User: The target is a DUF1844 domain-containing protein from Actinomycetota.

Target sequence: MEPDEVRNGEAERAKLTAELLSELERELKQTPVAEHVRRMLASLSTLAVQRLGMGEADKELRDLGQAHLAIECFRVLSEALVAAGIDEEADAYREVLSQMQLAFVAELNRPDVSSEAVGQDTPESNSREQNASETEGGEAQP

Starting minibinder: MSLSEKRRLARYGLLIISAENMGESKESFLENSPDGKRILKDFEENPEVKELVEEMLEAYKRKRA

Backbone model:
Amino acid sequence: MEPDEVRNGEAERAKLTAELLSELERELKQTPVAEHVRRMLASLSTLAVQRLGMGEADKELRDLGQAHLAIECFRVLSEALVAAGIDEEADAYREVLSQMQLAFVAELNRPDVSSEAVGQDTPESNSREQNASETEGGEAQP
Amino acid sequence: MSLSEKRRLARYGLLIISAENMGESKESFLENSPDGKRILKDFEENPEVKELVEEMLEAYKRKRA
């Protein structure tokens, strides 16, 4: 390969890099509102999953009220994008939203804990109550 | 390289910079976010795309330093 051909190849690559840089600067200066919203959607889905508290790492973050708020904000913002005609990822948003909503309902219906004393009685059927007074509740009739 | 391809690569750079500006590492963004995963797949299928995006980002950061 002759030196002129190597130098021409290097000049062509440098020109391409400069053109790409110019396009990047244009995109950065013209970041559309939709891109800001997409970043918000990513953050909201992360927060929702954390506040559902389903994993060991997230147990201490569990707060279903906060999870619900994050899921609702995600829904409203994703629907605004679709209504504005920005729908390349609409099916992905709906799938994520559906999964978060199903998880929220499952966690809301989980027979866990905090409405009951630690002494979860063992029974499958204790599902009714609930039972806090229920605790000394040995005396309660049921 | 076509204008649409240059825009695609510029958009990859935008997304990576946006993640880093929000405090997310490039690696976490590429591995965990839906947009990042699409970029990573393209990088794996087209190593020259990865190289060009990295050079573009280095030029951007150098210009702003």

Reply: Every structure and effect described here comes from computational prediction, not measurement.

User: What does L52M do to target engagement?

Reply: Predicted engagement is about the same, so the starting design stays. The binder's Leu52, in helix 4, rests against the target's Arg13, Leu16 and Leu20. Methionine keeps only Leu16, while binder Met22 picks up target Met40, which may compensate.

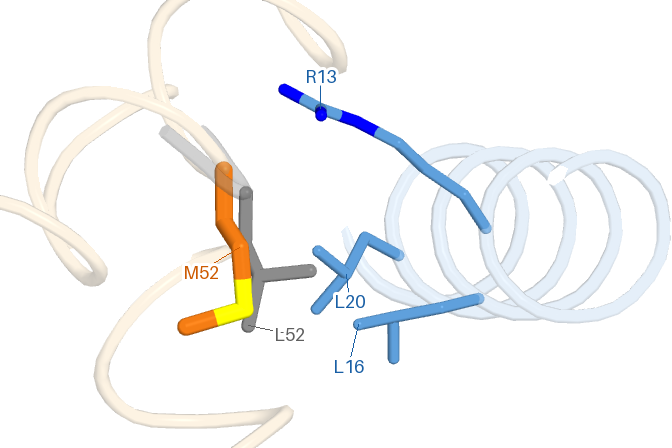
L52M beside target Arg13, Leu16 and Leu20, with the old side chain gray, the new one orange and target residues blue. In every panel, a dashed line is a polar contact in that particular model; some don't hold up in repeat predictions, and the text doesn't count them.

User: Could L15F/M56L boost binding?

Reply: No, it is predicted to reduce binding. In binder helix 1, Leu15 grazes target Glu35, whereas Phe15 meets Ala42. In helix 4, Leu56 keeps methionine's contacts with target Leu20 and Leu24 and adds Leu21, but binder Leu52 loses Leu20. This candidate cannot separate the two mutations.

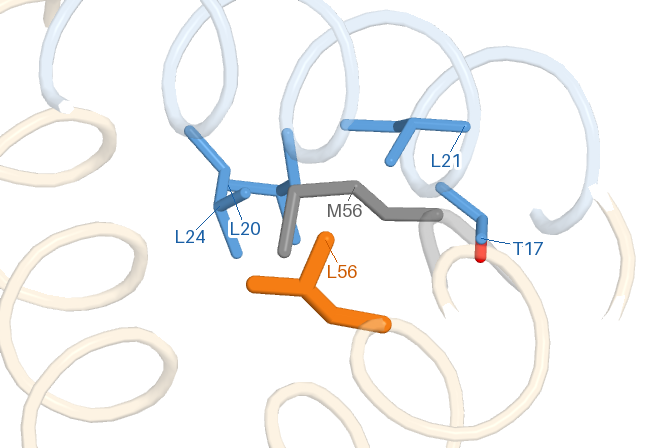
M56L beside target Thr17, Leu20, Leu21 and Leu24.

User: Is binding gained or reduced with E51M?

Reply: Neither; computed binding stays about level. Glu51 in binder helix 4 forms a salt bridge with target Arg13, and methionine lies against that arginine instead. The charge pair seems replaceable, but the starting design stands.

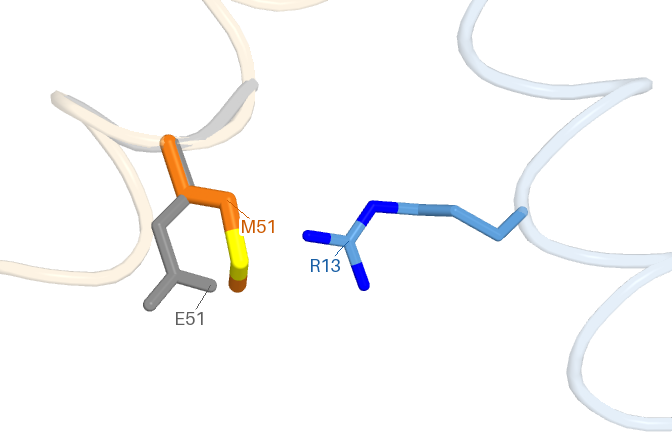
E51M beside target Arg13, with the old binder laid onto the new pose.

User: Would L15F/L40K tighten or loosen the grip?

Reply: Tighten it, by prediction, making this the best design so far. Binder position 15 trades a glancing touch on target Glu35 for packing against Arg39, and aromatic rings generally suit arginine's flat, charged end. Binder Met22 also gains target Met40 and Ser43. Position 40, in binder helix 3, has no lasting target contact either way, but neither mutation is tested alone. Both carry forward.

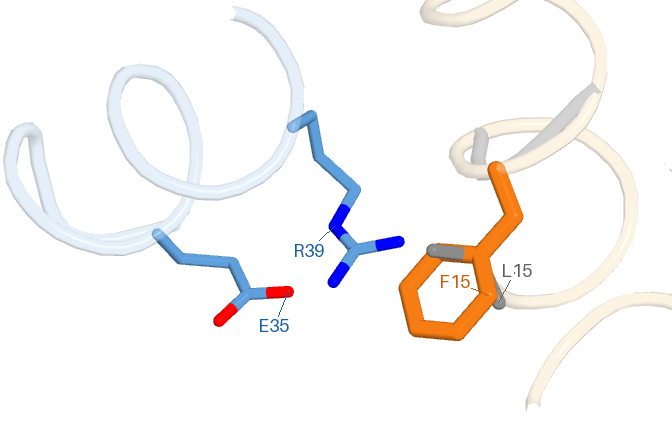
L15F beside target Glu35 and Arg39, with the old binder laid onto the new pose.

User: Suppose someone swaps in L3G/L57I. Is that an upgrade?

Reply: No, more of a wash in the predictions, so neither is kept. The binder's Leu3 in helix 1 and Leu57 in helix 4 only brush target Glu23 and Leu24, respectively. Their replacements make no consistent contact, and there is apparently little to lose.

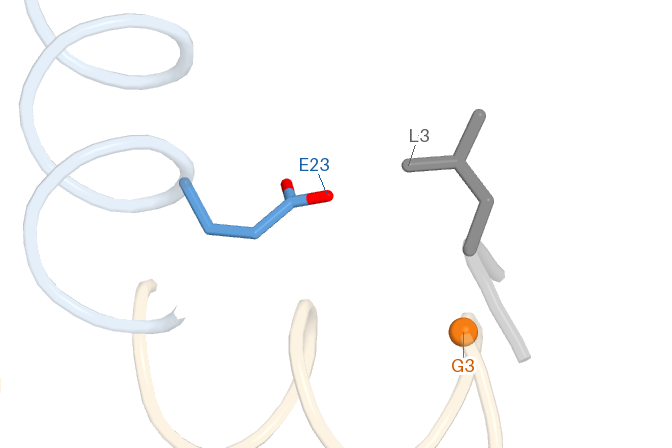
L3G beside target Glu23.

User: Give me a call on G13A: keep, cut, or indifferent?

Reply: Cut; modelled binding worsens. Gly13 in binder helix 1 hardly reaches target Leu24, while alanine's methyl group presses against it, and binder Leu14 loses target Thr31. The helices may sit too close here for even that small addition.

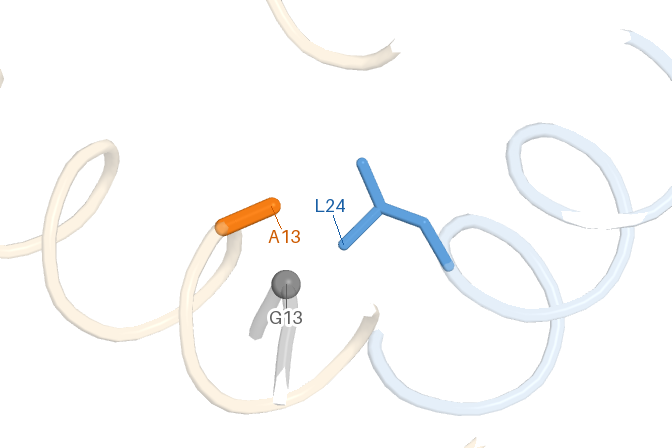
G13A beside target Leu24.

User: Predict the consequence of L52V/Y60F for engagement.

Reply: Much weaker engagement is expected. In binder helix 4, Val52 keeps target Leu16 and Leu20 but loses Arg13. Phe60 lacks tyrosine's hydroxyl yet still covers target Leu21, Leu24 and Leu28. The salt bridge from binder Asp35 to target Arg39 also disappears. Either mutation could be responsible.

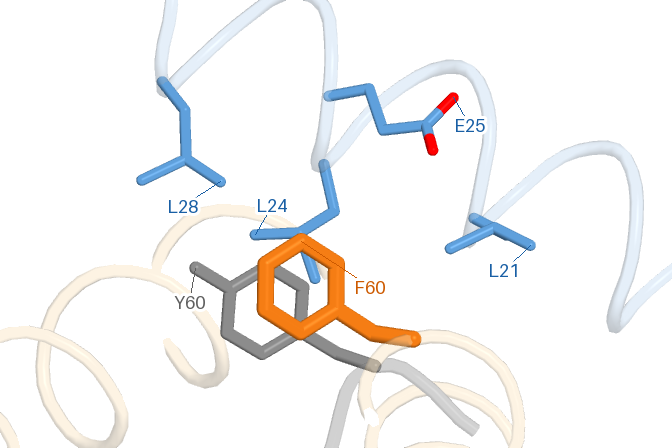
Y60F beside target Leu21, Leu24, Glu25 and Leu28.

User: Could M56L alone strengthen binding?

Reply: No, predicted binding falls. Binder Leu56 again adds target Leu21 to methionine's Leu20 and Leu24, while binder Leu14 loses target Thr31. Flexible, unbranched methionine may fit among these leucines better than a branched side chain that touches more of them.

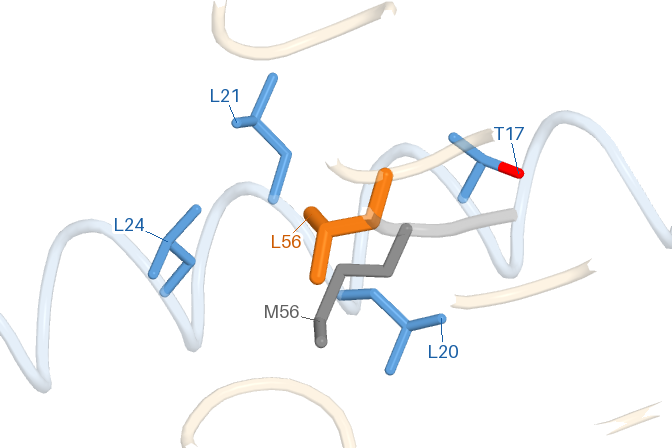
M56L among target Thr17, Leu20, Leu21 and Leu24.

User: Is binding gained or reduced with K6H/L52Y?

Reply: Greatly reduced, by prediction. Lys6 in binder helix 1 pairs with target Glu19 and leans on Leu20. Histidine, usually neutral, touches both without the salt bridge. Binder Tyr52 retains only target Leu16, and binder Met22 loses target Met40 and Leu44. Each mutation's share is unclear.

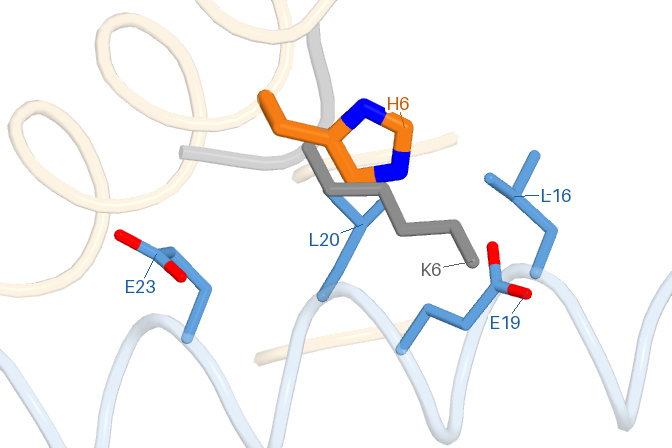
K6H beside target Leu16, Glu19, Leu20 and Glu23.

User: Would E24S/K63H tighten or loosen the hold?

Reply: Loosen it considerably, as modelled. The binder's loop residue Glu24 skims target Ser43 and Thr46, while serine makes no lasting contact. In binder helix 4, Lys63 forms a salt bridge with target Glu25, which histidine scarcely reaches. Losing that pair plausibly contributes, though its effect is not isolated.

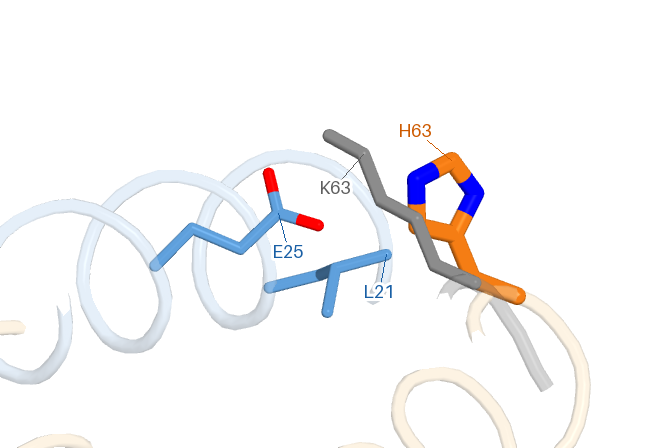
K63H beside target Leu21 and Glu25.

User: Would swapping in R7L be an upgrade?

Reply: No, a large predicted downgrade. Arg7 in binder helix 1 forms a salt bridge with target Glu23, despite lying near the positive Arg26. The leucine candidate cannot be placed reliably on the target, so its contacts are unknown. The attraction presumably outweighs the nearby repulsion.

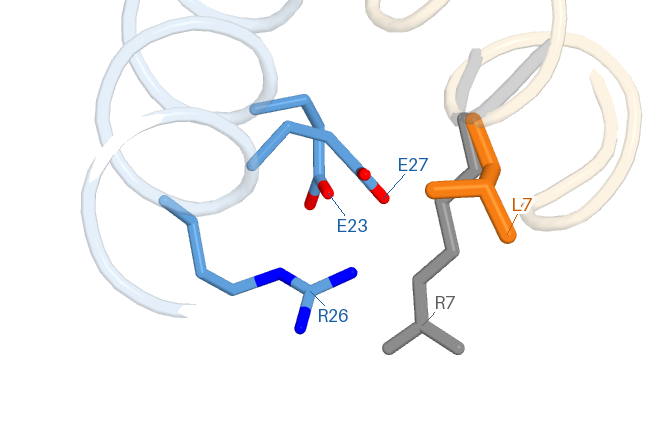
R7L beside target Glu23, Arg26 and Glu27, with the candidate laid onto the earlier design's pose.

User: Keep, cut, or indifferent on A10V/M56T?

Reply: Cut; computed binding worsens sharply. Ala10 in binder helix 1 sits against target Glu23 and Leu24, and valine also reaches Leu20 and Glu27. At binder position 56, the shorter, polar threonine trades target Leu24 for Leu21. Crowding at one site, poorer hydrophobic cover at the other, or both could explain it.

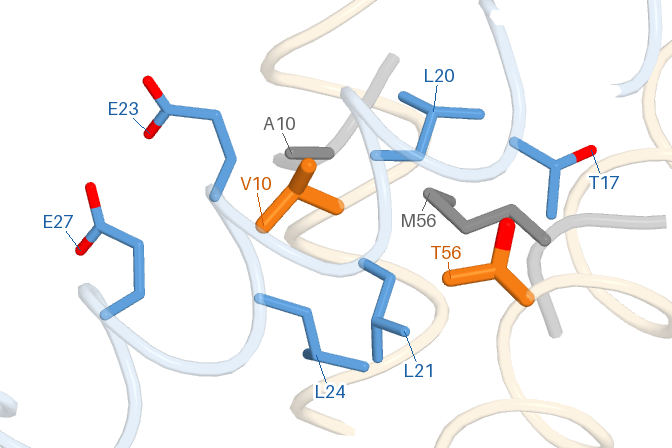
A10V/M56T beside target Leu20, Leu21, Glu23, Leu24 and Glu27.

User: How does K6F affect engagement?

Reply: It is predicted to weaken it. Binder Phe6 lies against target Leu16, Glu19 and Leu20 but cannot form lysine's salt bridge with Glu19. The extra hydrophobic contact apparently fails to make up for the charge.

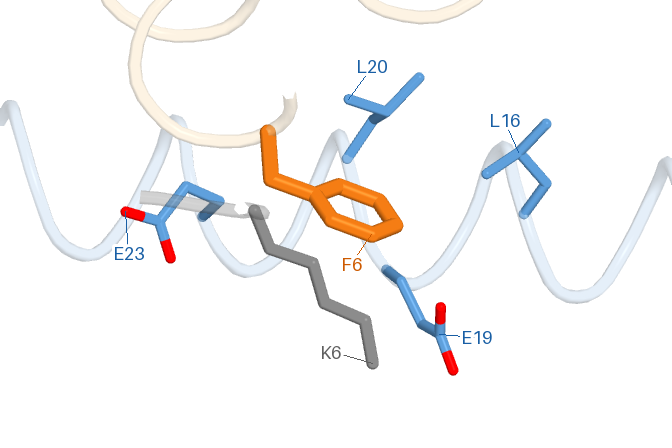
K6F beside target Leu16, Glu19, Leu20 and Glu23.

User: Could L14S boost binding?

Reply: Yes, predicted binding rises greatly, and L14S joins L15F/L40K in the best design so far. Leu14 in binder helix 1 touches target Leu28 and Thr31. Serine keeps Leu28 and hydrogen-bonds to target Arg39. Binder Ser18 now bonds to that arginine too, while binder Asp35 loses its salt bridge to it. A small hydroxyl side chain may give Arg39 both room and a polar partner.

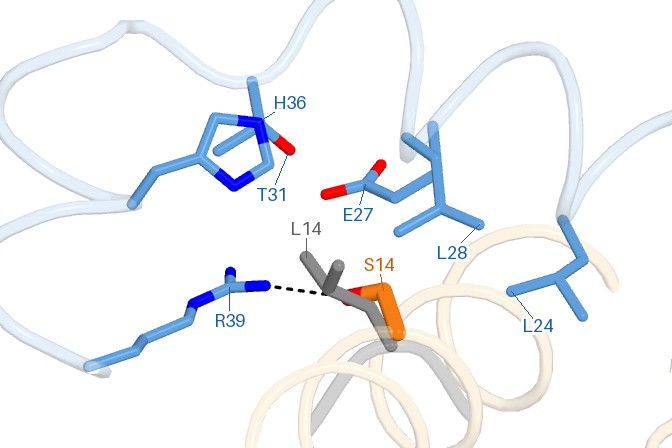
L14S beside target Leu28, Thr31, His36 and Arg39.

User: Is binding gained or reduced with S14L/S18N?

Reply: Heavily reduced, in the predictions. In binder helix 1, the restored Leu14 still touches target Leu28, and Asn18 still rests on Arg39, but both serine hydrogen bonds to Arg39 vanish. The reversal undoes a large gain, so asparagine's own effect is uncertain.

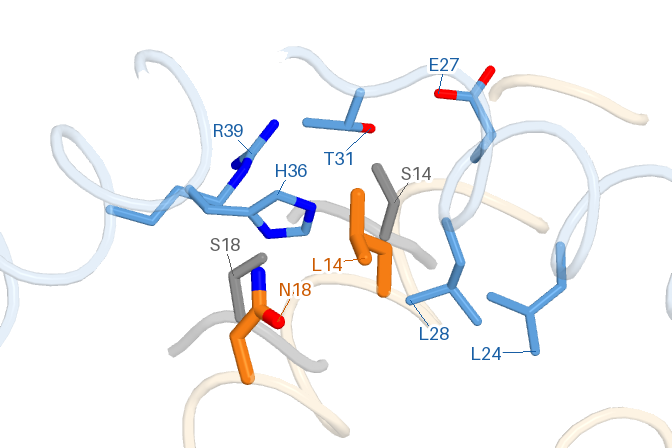
S14L/S18N beside target Leu28, Thr31, His36 and Arg39.

User: Would M22K tighten or loosen the grip?

Reply: It is expected to loosen it greatly. Met22 in binder helix 1 nestles against target Met40, Ser43 and Leu44, whereas lysine finds no stable partner. Binder Phe15 also loses its packing on target Arg39, and Ser18 its hydrogen bond. This largely hydrophobic patch probably disfavors a buried charge.

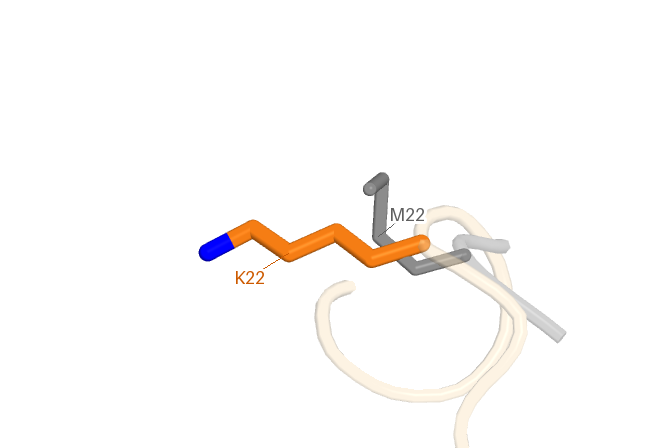
M22K, with the old binder laid onto the new pose.

User: Suppose L52W goes in. Is that an upgrade?

Reply: No, roughly a tie in modelled binding, so Leu52 stays. Binder Trp52 covers the same target residues, Arg13, Leu16 and Leu20. Binder Glu55 gains packing on target Thr17, while binder Glu51 loses its salt bridge with Arg13. There seems to be room for bulk, but no reward.

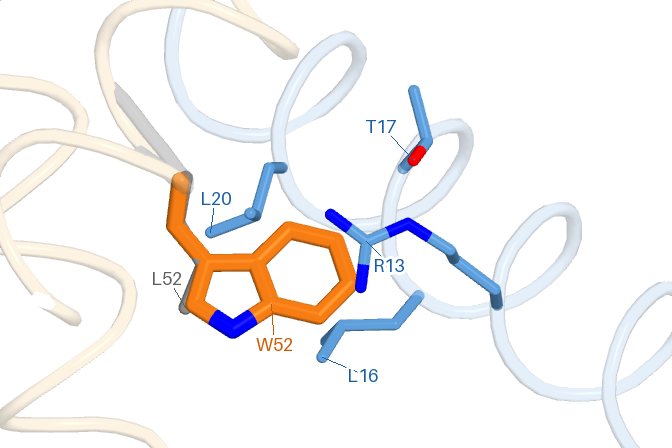
L52W beside target Arg13, Leu16, Thr17 and Leu20.

User: What is the call on A10N: keep, cut, or indifferent?

Reply: Cut; predicted binding is far worse. Like alanine, binder Asn10 contacts target Glu23 and Leu24, but the binder's Met1 and Arg11 lose their packing on target Leu16 and Glu27, respectively. A larger side chain may wedge the helices apart, which also fits the Val10 candidate.

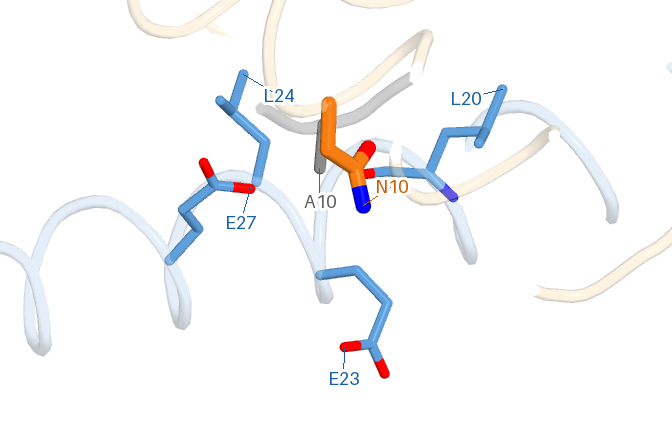
A10N beside target Leu20, Glu23, Leu24 and Glu27.

User: Predict the consequence of S14H/F15L for engagement.

Reply: Much weaker engagement is predicted. Binder His14 keeps target Leu28 and hydrogen-bonds to Glu27 and Thr31 instead of Arg39. Binder Leu15 still touches Arg39, but without an aromatic ring, and binder Ser18 loses its bond to it. The new bonds seem a poor trade, though neither mutation can be blamed alone.

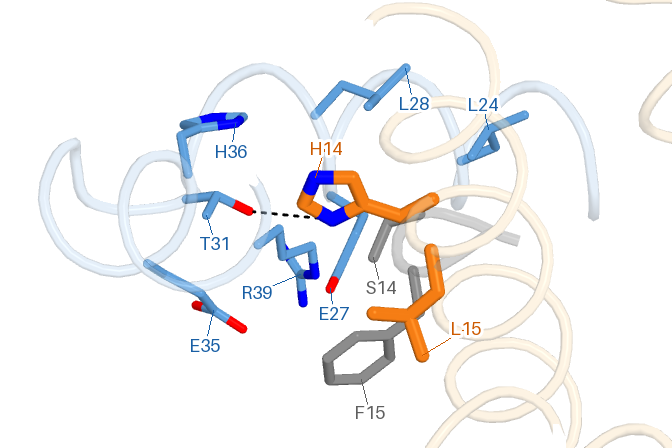
S14H/F15L beside target Glu27, Leu28, Thr31 and Arg39.

User: Which design is best overall, and what does this target want?

Reply: The best carries L14S/L15F/L40K and is predicted to bind far better than the starting design.

Final sequence: MSLSEKRRLARYGSFIISAENMGESKESFLENSPDGKRIKKDFEENPEVKELVEEMLEAYKRKRA

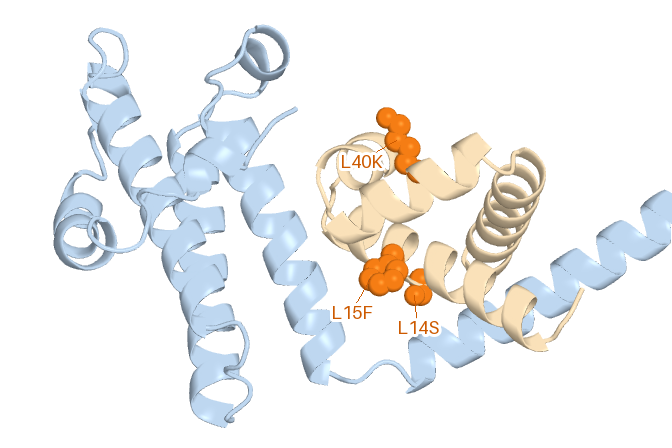
The whole final complex, with the target pale blue, the binder pale orange and side chains that differ from the start as orange spheres.

The predictions favor surrounding target Arg39 with hydrogen bonds from binder Ser14 and Ser18, with Ser14 giving the clearest gain. Binder Phe15 sits alongside, though its benefit appears only together with Lys40.

They also favor well-fitted hydrophobic contacts: binder Met22 against target Met40 and Leu44, and binder Leu52, Met56 and Tyr60 along the target's leucine stripe from Leu16 to Leu28. Position 52 tolerates methionine or tryptophan, while 56 prefers methionine to leucine. Beside that stripe, the binder's positive Lys6, Arg7 and Lys63 pair with target Glu19, Glu23 and Glu25, although Lys63 and Tyr60 are never changed alone.

In the binder, the predictions argue against enlarging Ala10 or Gly13, placing a charge at 22, putting bulk at 14, or trading the positive charges at 6 and 7 for hydrophobic side chains.